Student: How does a minibinder grip a site where greasy leucines, valines and aromatic rings lie among lysines, arginines and aspartates? It has to cover the former without stranding the charges away from water. The target is a CARD domain-containing protein from Megalocytivirus.

Target sequence: MCSAFSDYESVLRALRMSFLTEFADRHTLMLLMDGLVDVRMLMPDMMVAIKCDTNIRNWARKLIDNACRQGNKVSKVFMILSRSLQPTCAVSVKYASMITQ

Starting binder: GERRRRFIRELVEEILEFEQDLEKAGESPEQFILLLIALAKMIAKKKDKKEVKELLDLFEEVVDDPEVLEVIRELKRELKQ

Predicted structure:
Amino acid sequence: MCSAFSDYESVLRALRMSFLTEFADRHTLMLLMDGLVDVRMLMPDMMVAIKCDTNIRNWARKLIDNACRQGNKVSKVFMILSRSLQPTCAVSVKYASMITQ
Amino acid sequence: GERRRRFIRELVEEILEFEQDLEKAGESPEQFILLLIALAKMIAKKKDKKEVKELLDLFEEVVDDPEVLEVIRELKRELKQ
Repeated sequence: MCSAFSDYESVLRALRMSFLTEFADRHTLMLLMDGLVDVRMLMPDMMVAIKCDTNIRNWARKLIDNACRQGNKVSKVFMILSRSLQPTCAVSVKYASMITQ
Repeated sequence: GERRRRFIRELVEEILEFEQDLEKAGESPEQFILLLIALAKMIAKKKDKKEVKELLDLFEEVVDDPEVLEVIRELKRELKQ
């Protein structure tokens, strides 16, 4: 069966280190979390729990890992929101080259 | 510039593909509508109203669904405030 959602979970896992390097920014991660809550792919209680961590890099780790665990649909939305926040970053460029297959 | 407009077109294409994927999965368009709203809010918080307008204009140009068109038009009205 042709998947309704491509293998975006694998794409997101391949981009994990680039994401951690480029998205460990408080303002950007807050916007990303707000967006994920708005699309009902991040629970507000989980957002509060993530924000309790004083290390912003842990916010990024928890967010991308949580998206990957939820599968291809959430991983695709995660990438759409992330790219809209930082369209010129290495994550966005690497992503574009990966989806041309 | 042209690079920015190309990026916005590519983003719109991915979002429309998401809507098609939902349809193929037998899911309602609810999450597509929520995604449009979330994107508009995120970009507006960056204070880039021109980018939001370009995105919404492209969506309005290609979307057939009258319910989705109404959401797009409401977002455009909110952008003027």

Tutor: The design lays two helices across the site, offering both nonpolar and charged side chains. Every structure and outcome here is computed, with no affinity measurement behind it. Each candidate makes replacements in the running best binder, initially the starting design, and is compared with it.

Student: Binder L11 grazes target I80 and S84, E17 pairs with target K76, and M42 rests against target G35, L81 and L85. Are L11N, E17W and M42Y together likely to harm binding?

Tutor: Yes, likely very harmful. No reliable bound arrangement emerges, so there are no new contacts to read. Tyrosine may crowd position 42, but no single replacement can be blamed.

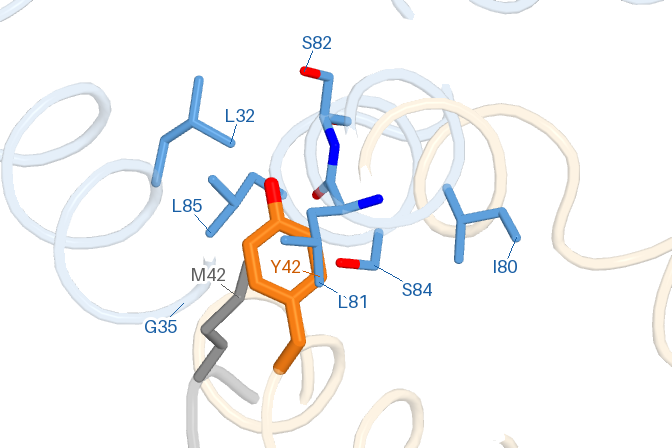
M42Y is overlaid on the earlier pose near target G35, L81 and L85, with the old side chain gray, the new one orange and target residues blue. Here and below, any dashes link polar atoms that lie close in one sampled model; the text counts only contacts that most of the models share.

Student: Binder F18, in the first helix, nestles among target F5, K73, K76 and V77. Is the binder worse after F18E?

Tutor: Yes, it is predicted to bind far worse, and its placement becomes uncertain. Despite the nearby lysines, glutamate probably cannot stand in for a ring that covers nonpolar surface, and burying a charge is costly.

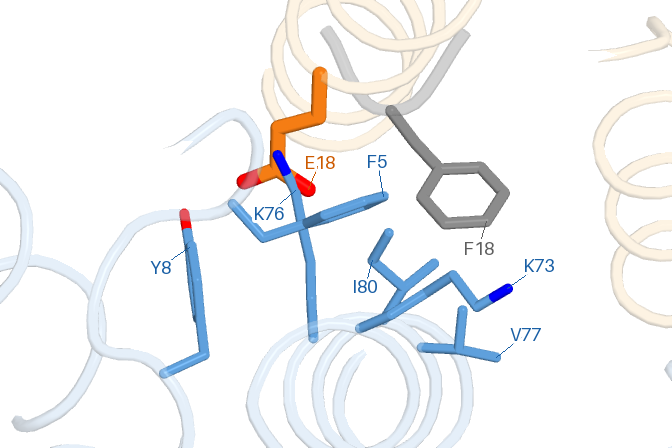
F18E is overlaid on the earlier pose beside target F5, K73, K76 and V77.

Student: Binder R3 has no stable partner, F7 lies against target R83 and P87, and L35 meets target V39, I80 and L81. Would R3Y, F7Y and L35Q be a gain or a loss?

Tutor: A large predicted loss, with no trustworthy complex. Placing polar glutamine against three hydrophobic residues is a plausible cause, though this candidate does not isolate it.

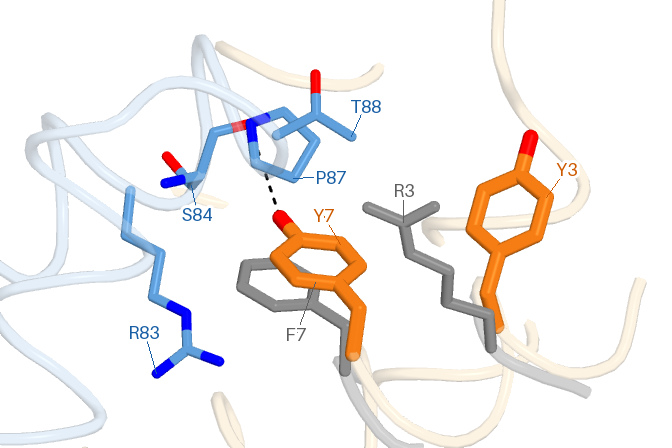
F7Y and R3Y are shown with target R83, S84, P87 and T88.

Student: What does M42I do to complex formation, given that this second-helix methionine touches target G35, L81 and L85?

Tutor: It is predicted to leave it about unchanged, so methionine stays. Isoleucine contacts target S84 and L85, while binder E10 gains a salt bridge to target R83. Another aliphatic side chain apparently serves here.

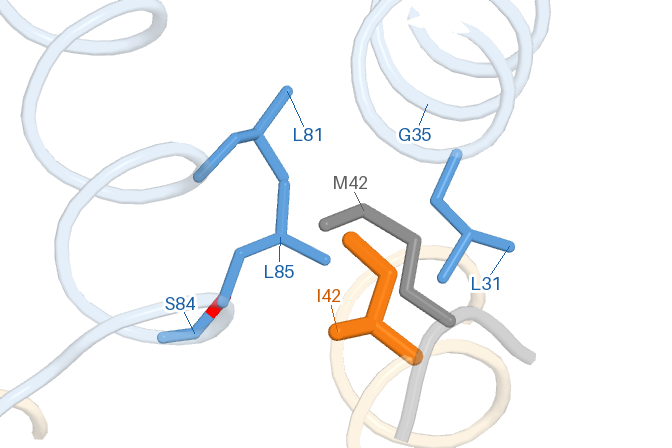
M42I is shown among target G35, L81, S84 and L85.

Student: Is R3E bad news for binding? That first-helix arginine has no lasting contact with the target.

Tutor: No, the prediction is neutral, and the candidate is set aside. Glutamate finds no partner either, which probably explains why reversing the charge matters so little.

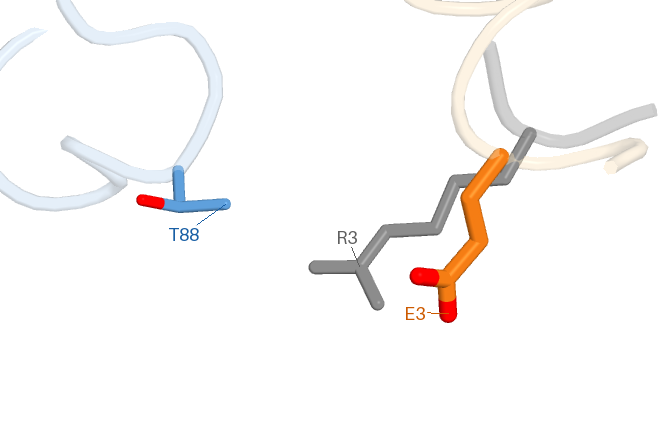
R3E is shown with target T88.

Student: Binder E14 touches target I80, hydrogen-bonds to target Y95 and forms a salt bridge with target R83. Would E14Y bind better or worse?

Tutor: Worse, by prediction. Tyrosine contacts target I80, R83, Y95, A96 and I99 but makes neither polar link. Binder E10 picks up target R83, while binder I15 and D21 lose target I80 and A4, respectively. The ring may be bulky enough to shift the helix.

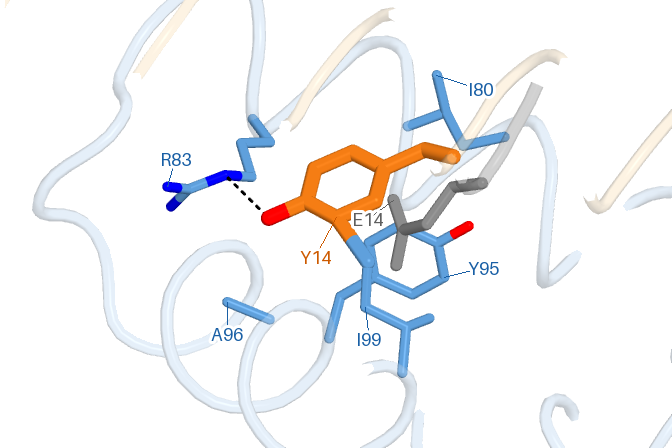
E14Y is shown among target I80, R83, Y95 and I99.

Student: Binder A25 skims target A4 and F5. In the loops, E27 pairs with target K73, and K46 hydrogen-bonds to the backbone of target S84 and L85. Are A25Q, E27Y and K46W likely to be harmful?

Tutor: Yes, likely severely so. Glutamine meets target F5 and tryptophan lies against target L85, but tyrosine hardly reaches target K73, and binder Q31 trades that lysine for target M41. The lost salt bridge or the added bulk may be responsible.

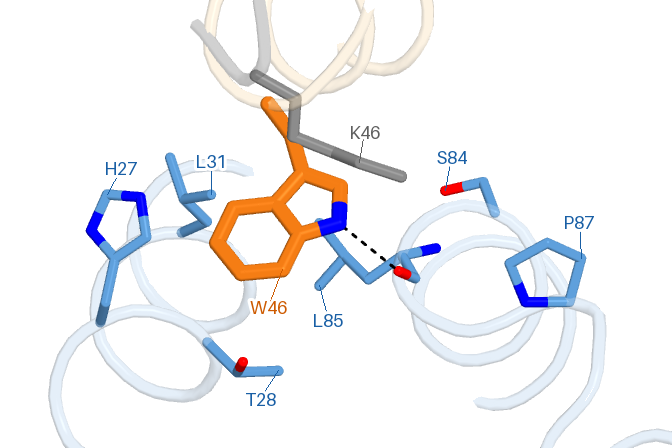
K46W is shown near target L31, S84, L85 and P87.

Student: Binder R3 is unpartnered, D21 touches target A4 and F5 and pairs with target K76, and L39 covers target I80 and L81. Is the binder worse after R3E, D21E and L39V?

Tutor: No, it is predicted to bind better, and all three carry forward. E21 keeps target F5 and K76 and adds a hydrogen bond to target Y8. V39 makes only light contact, but binder L35 gains target V77. Binder E10 pairs with target R83, while K45 releases target D34. Since R3E alone is neutral, I suspect glutamate's longer reach at 21, valine's smaller size at 39, or both.

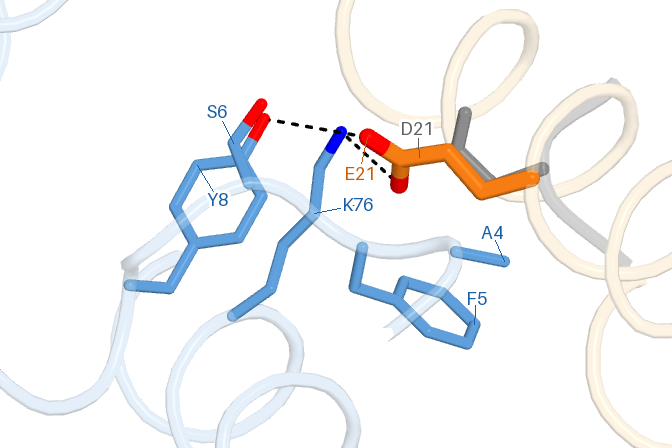
D21E is shown beside target A4, F5, Y8 and K76.

Student: Binder F7 touches target R83 and P87, K24 is unpartnered, and Q31 hydrogen-bonds to target K73 and the backbone of target V39. Would F7Y, K24E and Q31G be a gain or a loss?

Tutor: Neither, as modelled, so none is kept. Tyrosine retains target P87, glutamate brushes target A4, and glycine loses both hydrogen bonds. Those bonds may be worth little because water can replace them.

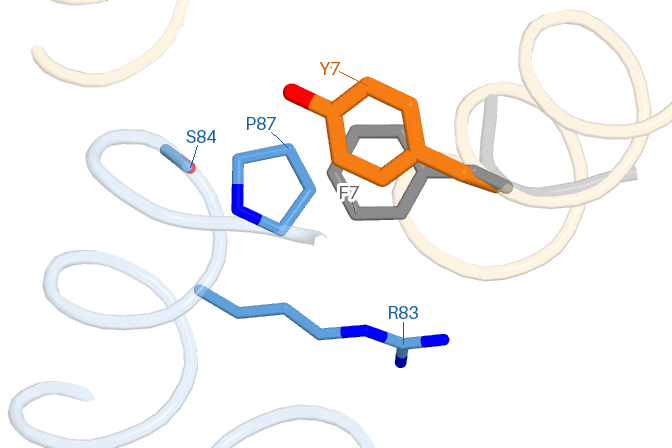
F7Y is shown with target R83, S84 and P87.

Student: Binder E14 now touches target I80, Y95 and I99 while pairing with target R83. How does E14I affect complex formation?

Tutor: It is predicted to be disfavoured. Isoleucine keeps the nonpolar contacts without the salt bridge; binder L35 also loses target V77, and K46 its bond to target L85. The missing charge may contribute, as may a side chain that branches so close to the helix backbone.

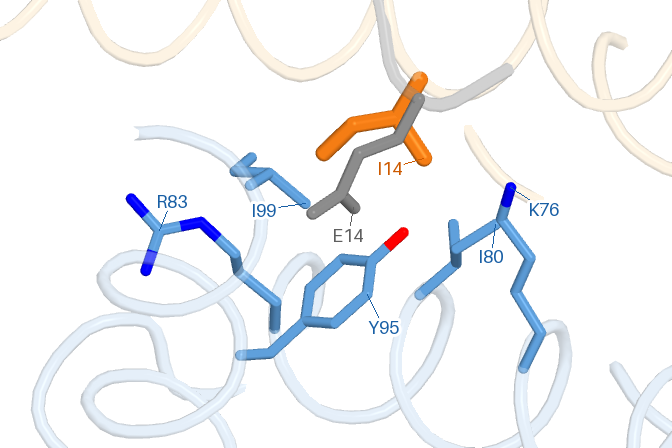
E14I is shown among target I80, R83, Y95 and I99.

Student: Is F7Y alone bad news, where the phenylalanine leans on target R83 and P87?

Tutor: No, the computed news is neutral, and phenylalanine stays. Tyrosine holds only target P87, and binder K46 loses its bond to target L85. There seems to be room for a hydroxyl, but no reward.

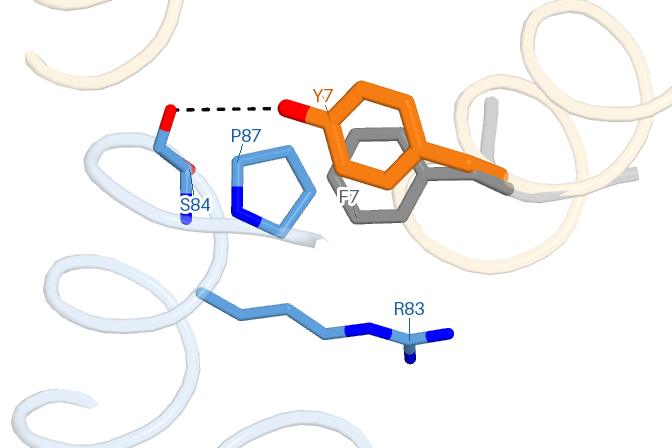
F7Y is shown beside target R83, S84 and P87.

Student: Binder E10 pairs with target R83, F18 contacts target F5, K73 and V77, and K24 is free. Would E10Q, F18L and K24E bind better or worse?

Tutor: Far worse, in the prediction. Glutamine loses the salt bridge, leucine only skims target K76 and V77, and position 24 stays free. Alongside F18E, this suggests that position 18 needs the ring's breadth as well as its greasiness, although F18L is not isolated.

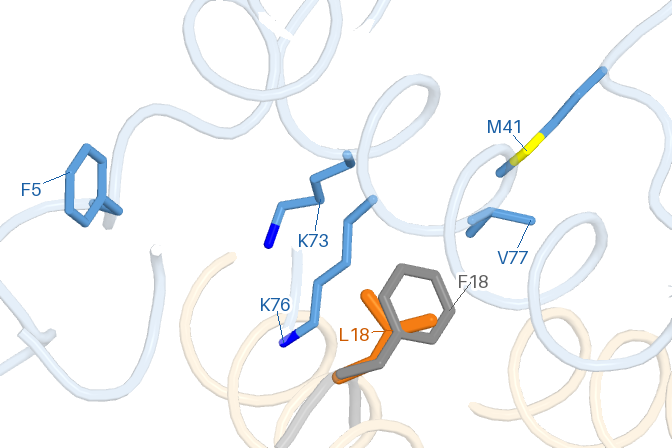
F18L is shown among target F5, K73, K76 and V77.

Student: Binder E17 pairs with target K76, and E27 with target K73, which binder L22 just reaches. Are E17W, L22D and E27S likely to be harmful?

Tutor: Yes, likely very harmful. Tryptophan finds target S3, serine has no partner, and aspartate takes over target K73. Binder L35 loses target V77 and L81. The new salt bridge presumably cannot repay the lost ones and the loosened hydrophobic centre.

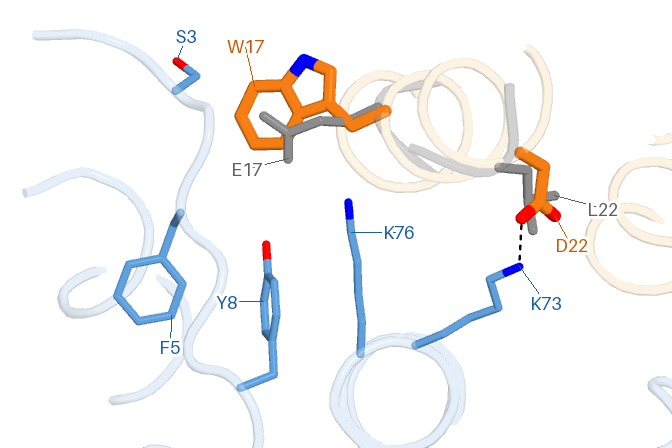
E17W and L22D are shown with target S3, F5, K73 and K76.

Student: Binder K46 hydrogen-bonds to the backbone of target S84 and L85. Is the binder worse after K46R?

Tutor: No, it is expected to bind about the same, so lysine remains. Arginine keeps the bond to target S84 and rests against target P87, apparently an even exchange.

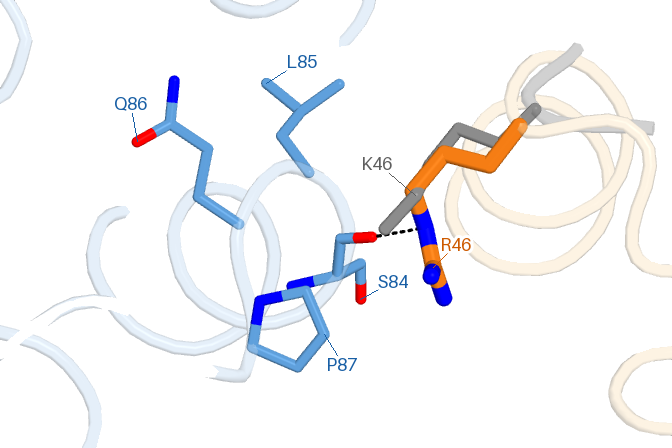
K46R is shown near target S84, L85 and P87.

Student: Would E14L, Q31G and K46R be a gain or a loss? The glutamate engages target I80, R83, Y95 and I99, the glutamine target V39 and K73, and the lysine target S84 and L85.

Tutor: Neither one is predicted, and the running best stands. Leucine touches target I80 and Y95, glycine nothing, and arginine target S84, L85 and P87. So the salt bridge from position 14 is dispensable in this setting. Leucine may suit the helix better than isoleucine or tyrosine, or its companions may compensate.

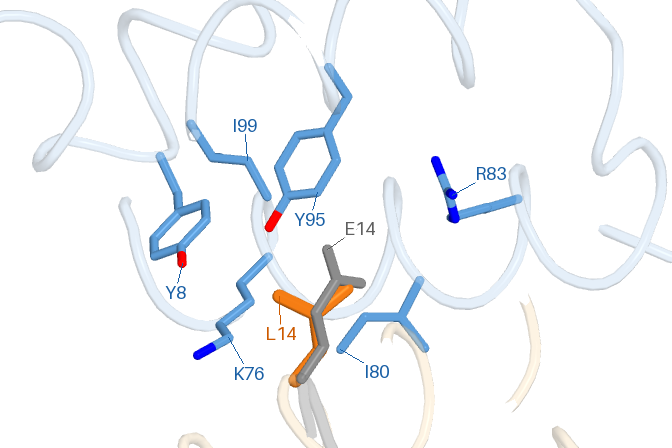
E14L is shown among target I80, R83, Y95 and I99.

Student: Binder F7 meets target R83 and P87, E10 pairs with target R83, and Q31 bonds to target V39 and K73. What do F7D, E10D and Q31V do to complex formation?

Tutor: They are predicted to leave it much the same, and are not adopted. All three new side chains make only glancing contact. Binder L11, E14 and K46 gain target S84, K76 and L31, respectively, perhaps offsetting modest losses.

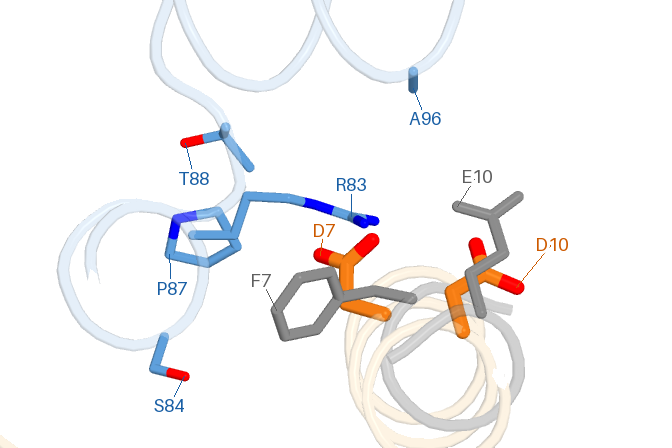
F7D and E10D are shown with target R83, P87 and T88.

Student: Is Q31W bad news, given glutamine's hydrogen bonds to target V39 and K73?

Tutor: No, it is modelled as neutral, so glutamine stays. Tryptophan lies against target R40 and M41. Binder K45 regains target D34, while L35 loses target V39. Position 31 seems open enough to take very different sizes.

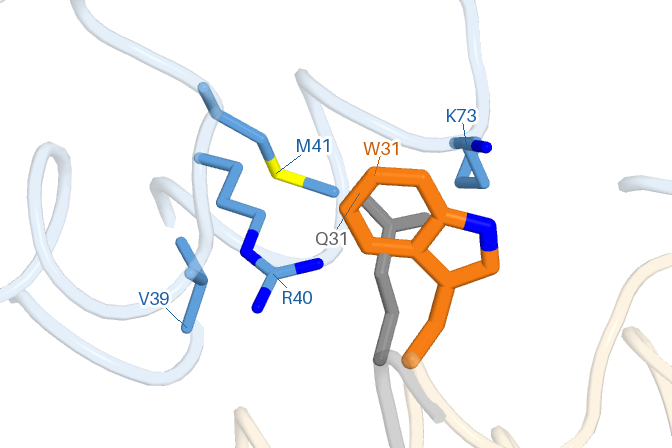
Q31W is shown beside target V39, R40, M41 and K73.

Student: Binder I43, in the second helix, only brushes target S84. Would I43L bind better or worse than the running best?

Tutor: Better, by prediction, and it is kept. Leucine still only brushes target S84, and binder K46 loses its bond to target L85, so the contacts do not explain the gain. Leucine's greater preference for helices is one possibility.

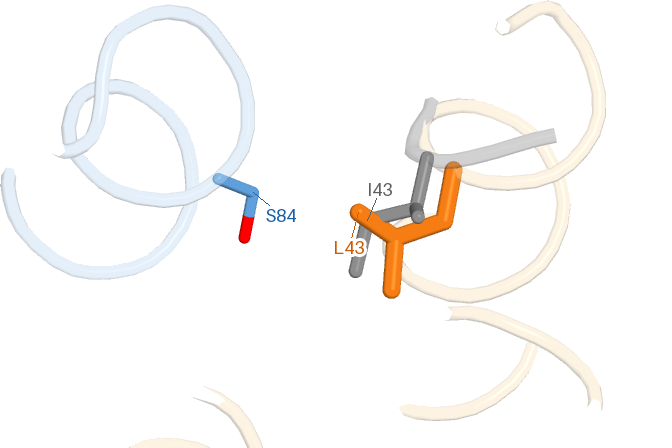
I43L is shown with target S84.

Student: Which design is best overall?

Tutor: The one carrying R3E, D21E, L39V and I43L. It is predicted to bind far better than the start, with a confidently modelled interface.

Final binder: GEERRRFIRELVEEILEFEQELEKAGESPEQFILLLIAVAKMLAKKKDKKEVKELLDLFEEVVDDPEVLEVIRELKRELKQ

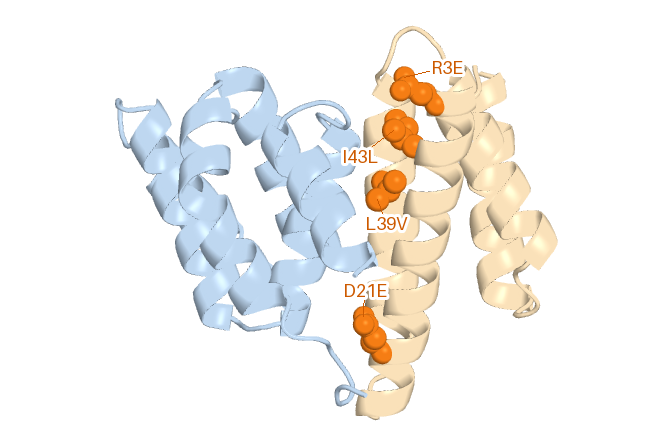
The final complex shows the target in pale blue and the binder in pale orange, with side chains that differ from the start as orange spheres.

Student: So what does this target want from a binder?

Tutor: The predictions favour a hydrophobic centre: an aromatic ring at binder position 18 against target F5, K73, K76 and V77, leucine at 35 over target V39, V77, I80 and L81, and methionine or isoleucine at 42 beside target L85. Around it they favour acidic side chains, with binder E14 facing target R83, E17 and E21 facing target K76, and E27 facing target K73. Valine at 39 and leucine at 43 fit well despite little direct contact. The evidence for 17, 21, 27, 35 and 39 comes only from combined replacements.

Binder positions 3, 7 and 31 appear tolerant, and 46 accepts arginine. The predictions argue against giving up the ring at 18 or putting tyrosine or isoleucine at 14, and, less certainly, against making 35 polar or stripping away the acids that face the target's lysines.